# A helical minibinder against a basic face of serine--tRNA ligase

Let's begin with an arginine. It stands midway along a helix of our target, flanked by other arginines and lysines, and the starting binder meets it with a cluster of acidic side chains. The target is serine--tRNA ligase from a Planctomycetota bacterium, possibly just one domain of it, and the binder has 92 residues. Every structure and binding outcome here is computed, and nothing has been measured.

Here is the target: MALDRALLERQLGLAKTRLDKMSSSLNTGDAKGKDQEKLLRRDPIWRQARAEVRKITNRLNRCADKEALQAEVVARKAAKETAAAE

And here is the starting binder: PDEDEYDFELKIYSDKLRDNAEDIMDEIIDEFKDDDLDDDIDYAMDEIEDIADEGYDYISDVESPEIRKELMKVLMEIMSNAYSKIIEILNQ

The predicted pose of the binder on its target:
């Protein structure tokens, strides 16, 4: 069964929303600049949310890569046909 | 023969594995600008595990068992390079 791009795009939107909410929660003015970023990157729940965004992004990239591979096969077929005509 | 299509598919997927690992490694390296070395190492080891997990997830949906096997080899090399990079930083 092939990956469903529309489903993955919806899941990505939800995952990004969760990450944004988590980031805002931890950004209530307790730390500044680099210290704030360090706290986010060390929080296990934040890290899980960001890893989920990355995983879904990579799955979408695989959909795009599959399409690129299919296009390359079509292009090579066309080039072979042209070469044979000569 | 059809080895060109095999090579092209392998290259595309390998490049994506490397890109994800590079993004994660950039974040790790950025954290080593701090004086808290033990915390930086703990973070780096956790993030390197993410490289493996996310790489495996990407590979698992590839339909060709031959391509999956080669991609696992690429991922293992990426993991080796990631650990070597951390050692390099620690020797600074």
């Amino acid at each position: 069964m092939a990956l469903d791009r529309a489903l993955l795009e919806r899941q990505l939107g939800l995952a990004k929303t969760r990450l944004d909410k988590m980031s805002s929660s931890l950004n209530t003015g307790d730390a500044k600049g680099k210290d704030q970023e360090k706290l986010l990157r060390r929080d296990p729940i934040w890290r899980q949310a960001r890893a989920e965004v990355r995983k879904i992004t990579n799955r979408l990239n695989r959909c795009a890569d599959k399409e690129a591979l299919q296009a390359e096969v079509v292009a090579r077929k066309a080039a072979k046909e042209t070469a044979a005509a000569e | 023969p059809d080895e060109d299509e095999y090579d092209f598919e392998l290259k595309i997927y390998s490049d994506k594995l490397r890109d994800n690992a590079e993004d994660i490694m950039d974040e790790i390296i950025d954290e080593f600008k701090d004086d808290d070395l033990d915390d930086d190492i703990d973070y780096a080891m956790d993030e390197i595990e993410d490289i493996a997990d996310e790489g495996y997830d990407y590979i698992s949906d590839v339909e060709s068992p031959e391509i999956r096997k080669e991609l696992m080899k690429v991922l293992m090399e990426i993991m080796s390079n990631a650990y070597s990079k951390i050692i390099e930083i620690l020797n600074q």

That arginine is the target's Arg54. To one side lie its Lys38, Arg41, Arg42, Arg47 and Arg50; to the other come Arg59, Arg62, Asp65 and the nonpolar Leu69 and Val73. The binder lays two helices along this face. Each candidate alters the best binder so far, which we'll call the working design.

## Across the two contact helices

We start with Y43F, E47Q and E54Y, a variant predicted to bind about as well as the starting design. Binder position 47 gives up its salt bridges to the target's Arg47, Arg50 and Arg54. Binder Tyr54 rests on target Asn58 instead of pairing with Arg54, and Phe43 stays against target Arg41. Gains and losses may cancel, and we keep the original.

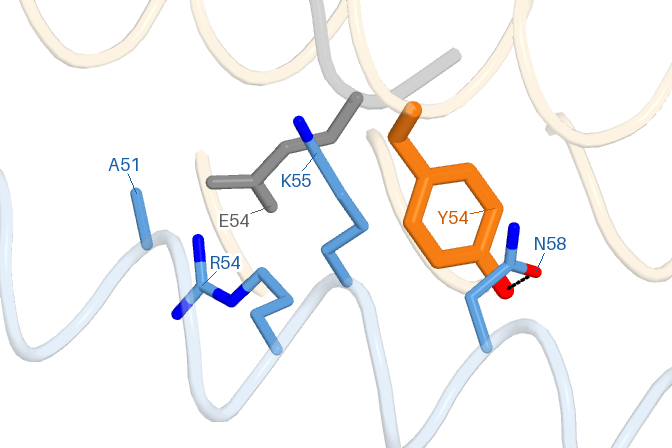
E54Y near target Arg54, Lys55 and Asn58, with the old side chain gray, the new one orange and the target's residues blue. These views use one predicted model apiece and draw its polar contacts as dashes; the discussion ignores those that don't recur across predictions.

Apply F8I and D57E, and predicted binding goes up. On the binder's first helix, Phe8 lies against target Leu69 and Glu72; the branched Ile8 also reaches Val73 and Arg76. On the second, Glu57 keeps the salt bridge to target Arg59 and adds contact with Lys55. A better nonpolar fit is plausible, though we can't divide the credit. Both changes enter the working design.

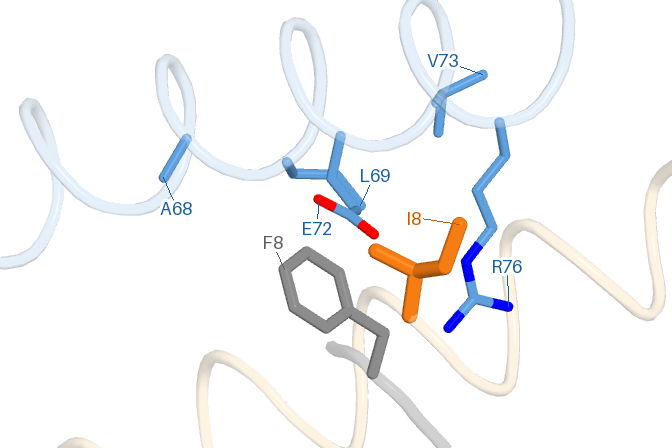
F8I beside target Leu69, Glu72, Val73 and Arg76.

Now we evaluate Y58H with D61Y, and this candidate is predicted to bind more weakly than the working design. Binder Tyr58 normally hydrogen-bonds to target Asp65, while binder Asp61 pairs with target Arg62 and Lys66. With both replaced, no reliable bound arrangement emerges, so we have no new contacts to read. We discard the pair.

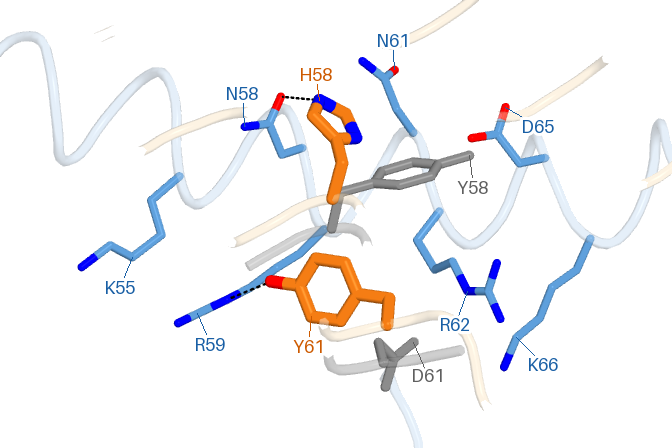
D61Y and Y58H near target Arg62, Asp65 and Lys66.

With I8V, K16D and E47L, the binder is expected to bind less tightly. The smaller Val8 holds only target Leu69. Asp16 puts a negative charge beside target Asp65, where lysine offered a salt bridge, and Leu47 cannot pair with the target's arginines. Any of these could hurt, and none is kept.

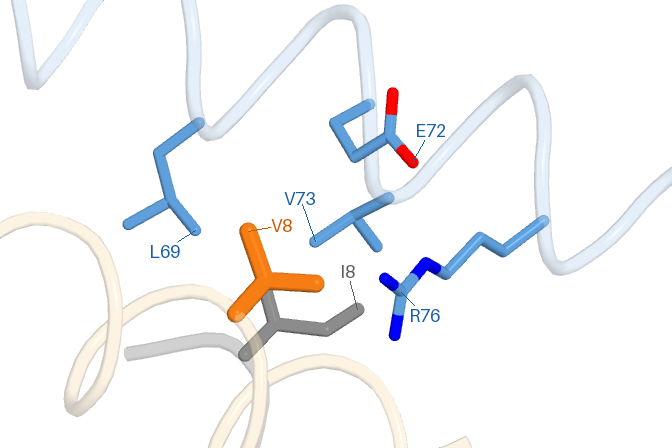
I8V beside target Leu69, Glu72, Val73 and Arg76.

## The basic stretch from target Lys38 to Arg54

Next to the working design, the I24Q variant is predicted to bind worse. Either side chain, on the binder's first helix, only grazes target Arg54. But nearby binder Glu27 loses its salt bridges to target Arg50 and Arg54, so isoleucine may help hold its neighbours in position. It stays.

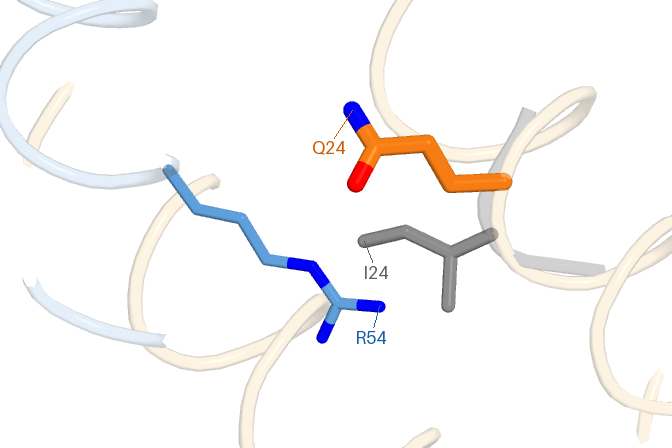
I24Q beside target Arg54.

If we make D40E, binding is expected to go down. Binder Asp40, early in the second helix, pairs with target Lys38 and Arg42. Glutamate keeps the charge and adds just one methylene, yet the complex can no longer be modelled with confidence. Side-chain length may matter here, and we keep aspartate.

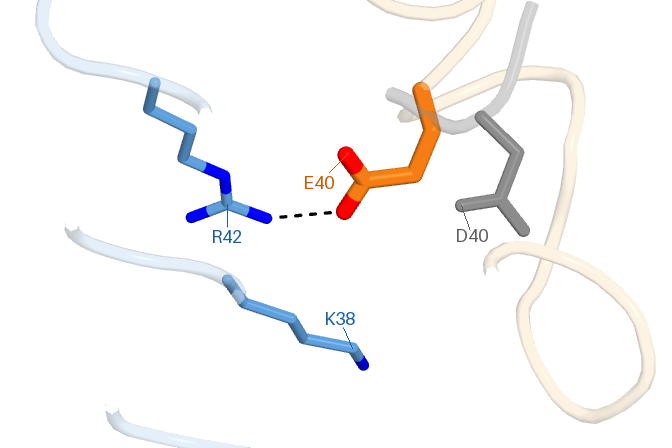
D40E near target Lys38 and Arg42.

Take E31Y, Y43W and E54D together: the computed binding is weaker than the working design's. Binder Tyr31 has a hydrogen bond to target Arg42 where glutamate had salt bridges to Arg41 and Arg42. Trp43 hydrogen-bonds to the backbone of target Arg41, and binder Asp54 still pairs with target Arg54. Lost charge pairing may outweigh what the rings add, so we leave all three behind.

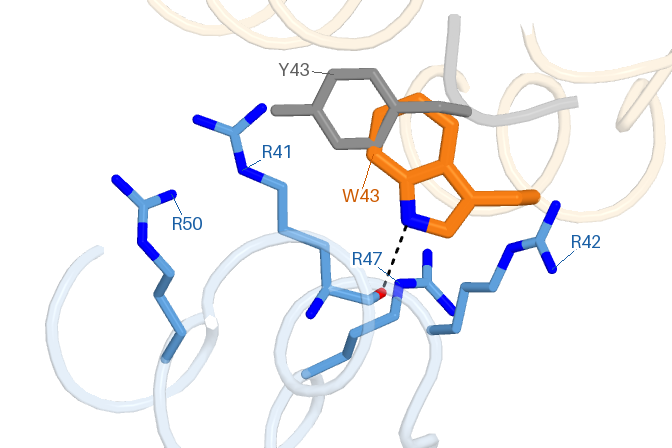
Y43W among target Arg41, Arg42, Arg47 and Arg50.

With E54N alone, the binder is expected to bind more tightly. This second-helix position gives up its salt bridge to target Arg54, keeps a backbone hydrogen bond with target Asn58, and now nestles against that residue. Other binder acids already serve Arg54, so a compact, neutral amide may suit this spot better, although salt bridges also rearrange elsewhere. Asn54 joins the working design.

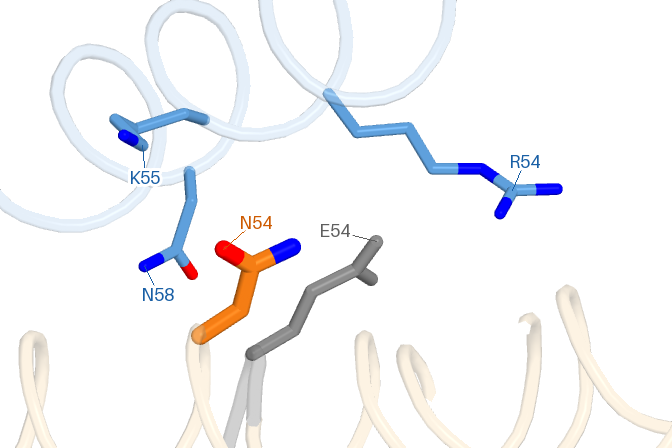
E54N beside target Arg54, Lys55 and Asn58.

Compared with that design, a variant carrying D39E and V62L is predicted to bind worse. Binder Glu39 still touches target Arg42 but loses aspartate's salt bridge. Leu62, in a binder loop, makes no lasting contact where valine brushed target Arg62, and binder Asp61 loses target Lys66. Either change could be responsible, and we drop both.

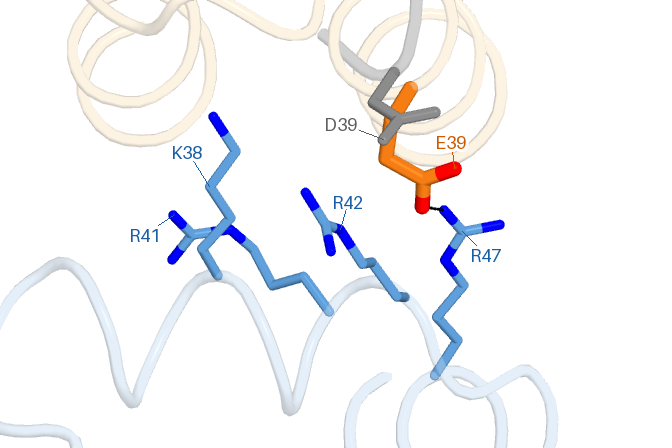
D39E near target Lys38, Arg41, Arg42 and Arg47.

## Around target Arg59 and Arg62

Apply E57Q, and predicted binding falls sharply. Glutamine is nearly the shape of glutamate; it still lies against target Arg59 and even hydrogen-bonds to target Asn58. But the salt bridge to Arg59 is gone, as are those from binder Asp61 to target Arg62 and Lys66. This single change suggests that the charge at 57 anchors the end of the second helix, and the acid stays.

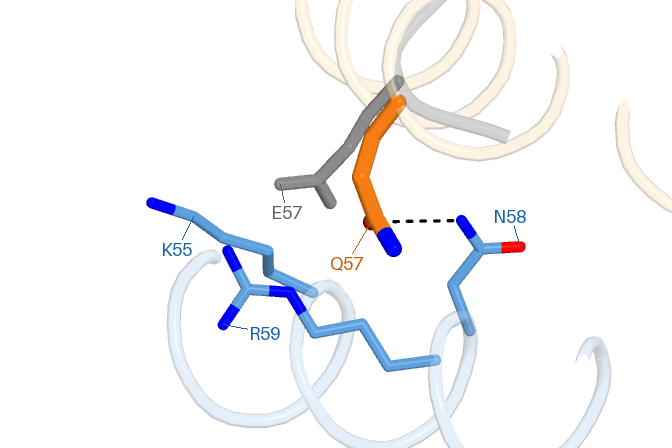
E57Q beside target Lys55, Asn58 and Arg59.

We evaluate D40W with D61I, and this binder is predicted to bind far more weakly than the working design. Binder Asp40 pairs with target Lys38, and Asp61 with target Arg62 and Lys66. Putting hydrophobic groups at both ends of the second helix removes that charge pairing, and no trustworthy placement is found. Both aspartates remain.

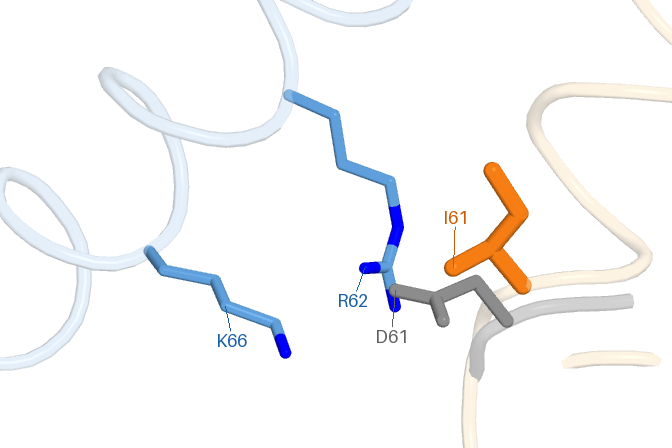
D61I near target Arg62 and Lys66.

With E3F, D4K and D61F, we expect the binder to hold less tightly. Phe3 finds new contact with target Arg76 and Lys77, while Lys4 loses aspartate's faint touch on Arg76. Phe61 lies against target Met1, Leu3 and Arg62, but cannot form the salt bridges Asp61 makes. Added nonpolar contact apparently fails to repay the lost negative charge, and we pass on these changes.

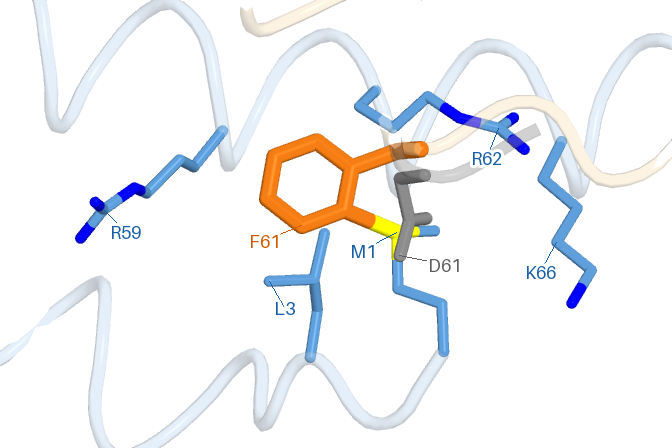
D61F among target Met1, Leu3, Arg59, Arg62 and Lys66.

Next to the working design, the variant with P1G, L37S and E57D binds better in the prediction. Binder position 1 stays at the fringe of target Lys80, and loop position 37 has no stable contact before or after. Asp57 retains the bridge to target Arg59, and binder Ile24 settles onto target Arg54. The contacts don't single out a cause. All three changes go forward.

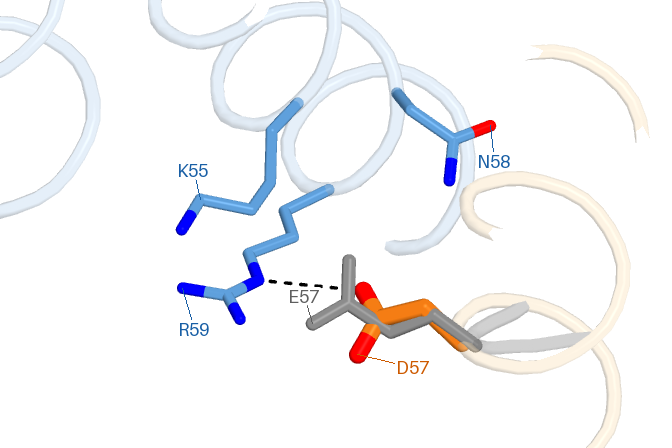
E57D near target Lys55, Asn58 and Arg59.

If we apply D42S and D57E, predicted binding goes down. Binder Ser42 just skims target Arg47, where aspartate had no lasting contact, and either acid at 57 pairs with target Arg59. The contacts offer little explanation. Since glutamate at 57 has now accompanied both a gain and a loss, we can't claim a preferred length. The working design stands.

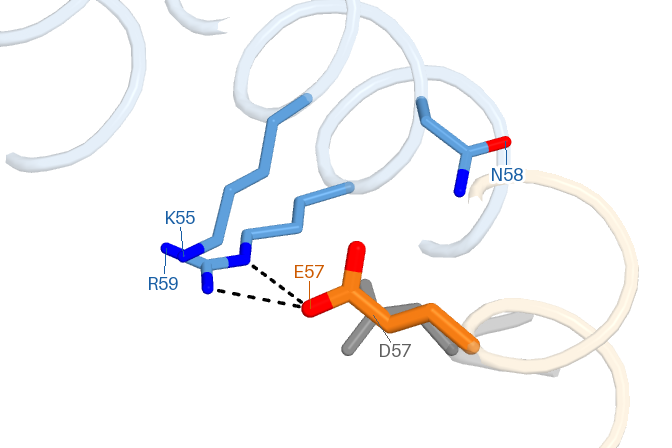
D57E near target Lys55, Asn58 and Arg59.

## Along the binder's first helix

Consider I12Y with D35K: this candidate is predicted to bind about as strongly as the working design. Tyr12 covers target Asp65 and Leu69 as isoleucine does, though binder Ile8 loses target Leu69 and Glu72. In the binder's loop, Lys35 gives up the bridge to target Lys38, while binder Asp4 gains one to target Lys80. The effects may offset each other, and we adopt neither change.

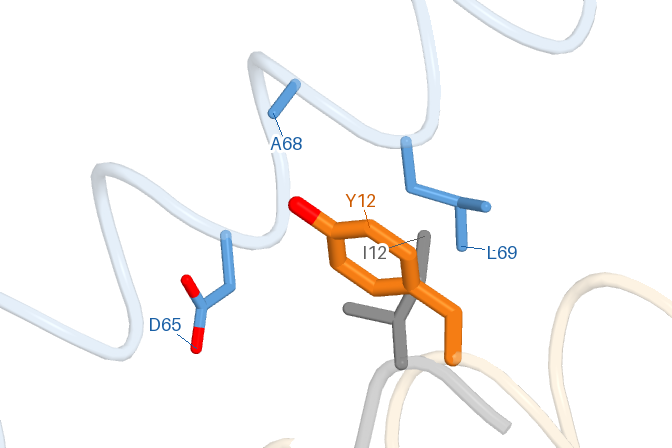
I12Y beside target Asp65, Ala68 and Leu69.

With I24Q, now in the updated working design, the binder is expected to bind much less tightly. Here Ile24 sits firmly against target Arg54, and glutamine hardly reaches it. Once again, binder Glu27 loses target Arg50 and Arg54. The repeat suggests that a nonpolar side chain beside the arginine supports the surrounding salt bridges, so we retain Ile24.

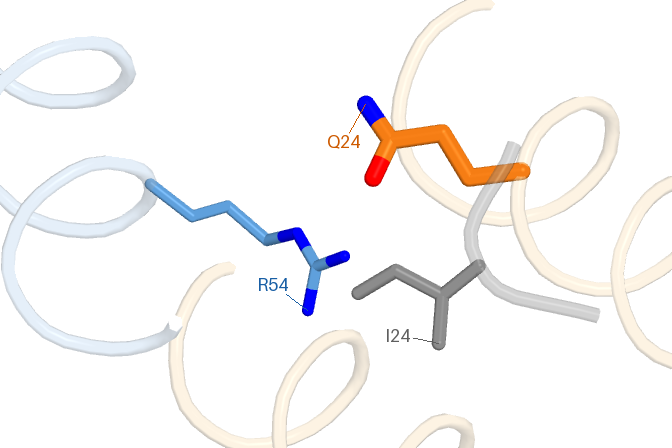
I24Q next to target Arg54.

Against the working design, the I24K and D46N variant is predicted to bind far worse. Lys24 brings a positive charge close to target Arg54, and Asn46, on the second helix, loses the salt bridge to target Arg47. The binder shifts, pulling its Ile8 off target Leu69 and Glu72. Repulsion and lost attraction probably both contribute, and neither change is kept.

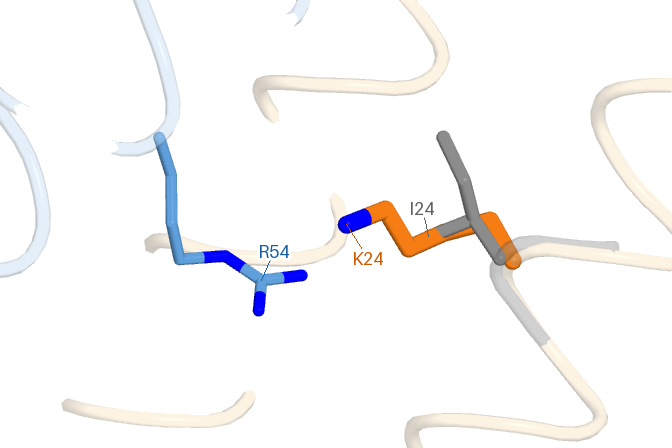
I24K near target Arg54, with the old binder laid onto the new pose.

Make the change I29V, and predicted binding stays roughly flat. Neither side chain at this binder position makes sustained contact with the target, so trimming a methyl group plausibly matters little. We stay with isoleucine.

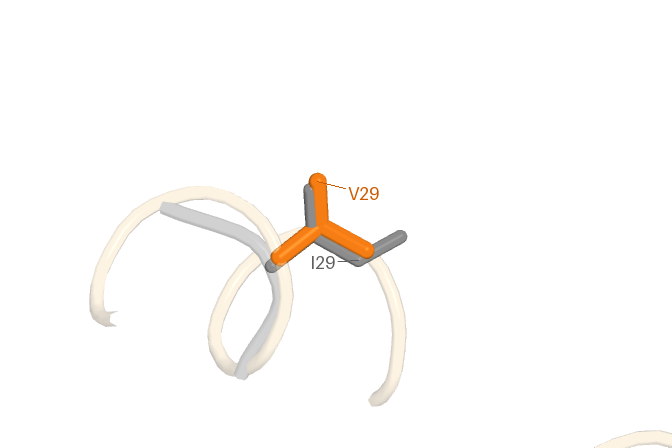
I29V, with no target residue close enough to be drawn.

We evaluate K16S, and this binder is predicted to bind more strongly than the working design. Binder Lys16 at this point lies against target Asp65 without a salt bridge; the short Ser16 hydrogen-bonds to it. Serine also removes a positive charge facing a largely positive target, without aspartate's clash of charges with Asp65. Either effect could help, and we carry it forward.

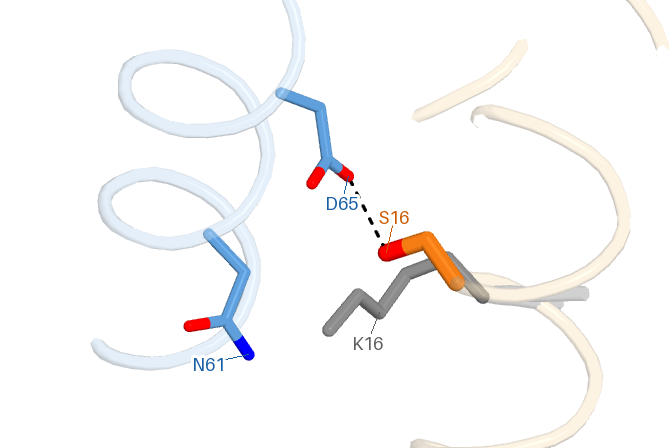
K16S near target Asn61 and Asp65.

## The interface as a whole

That candidate is the best overall. It differs from the start by P1G, F8I, K16S, L37S and E54N, with position 57 back at aspartate. It is predicted to bind far better than the starting design, and its interface is modelled with confidence.

Here is its sequence: GDEDEYDIELKIYSDSLRDNAEDIMDEIIDEFKDDDSDDDIDYAMDEIEDIADNGYDYISDVESPEIRKELMKVLMEIMSNAYSKIIEILNQ

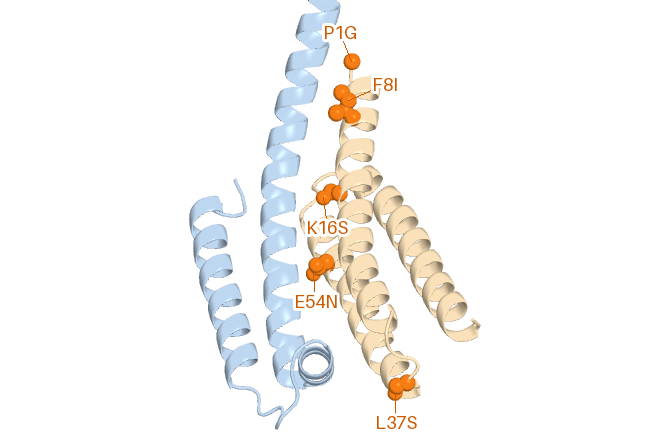
The final complex, with the target pale blue, the binder pale orange and side chains that differ from the start as orange spheres.

So what does this target want? Above all, the predictions favor acids placed against its basic residues. Binder Glu27, Glu47 and Asp50 surround target Arg54; Asp40 meets target Arg42, Asp46 meets Arg47, and Asp61 meets Arg62 and Lys66. The clearest case is an acid at binder position 57, facing target Arg59. At 40, the models prefer aspartate to glutamate.

Between those charges, they favor nonpolar Ile24 against target Arg54, neutral Asn54 against target Asn58, and small, polar Ser16 toward target Asp65, which binder Tyr58 also hydrogen-bonds. Binder Ile8 and Ile12 cover the patch around target Leu69, though neither was tested alone.

The predictions argue against neutralizing binder position 57 or making 24 polar. From combined changes, and so less firmly, they also argue against bulky replacements for Asp61 and like charges beside target Arg54 or Asp65. On this face, the models favor a well-placed charge, supported by neighbours that fit, over added bulk.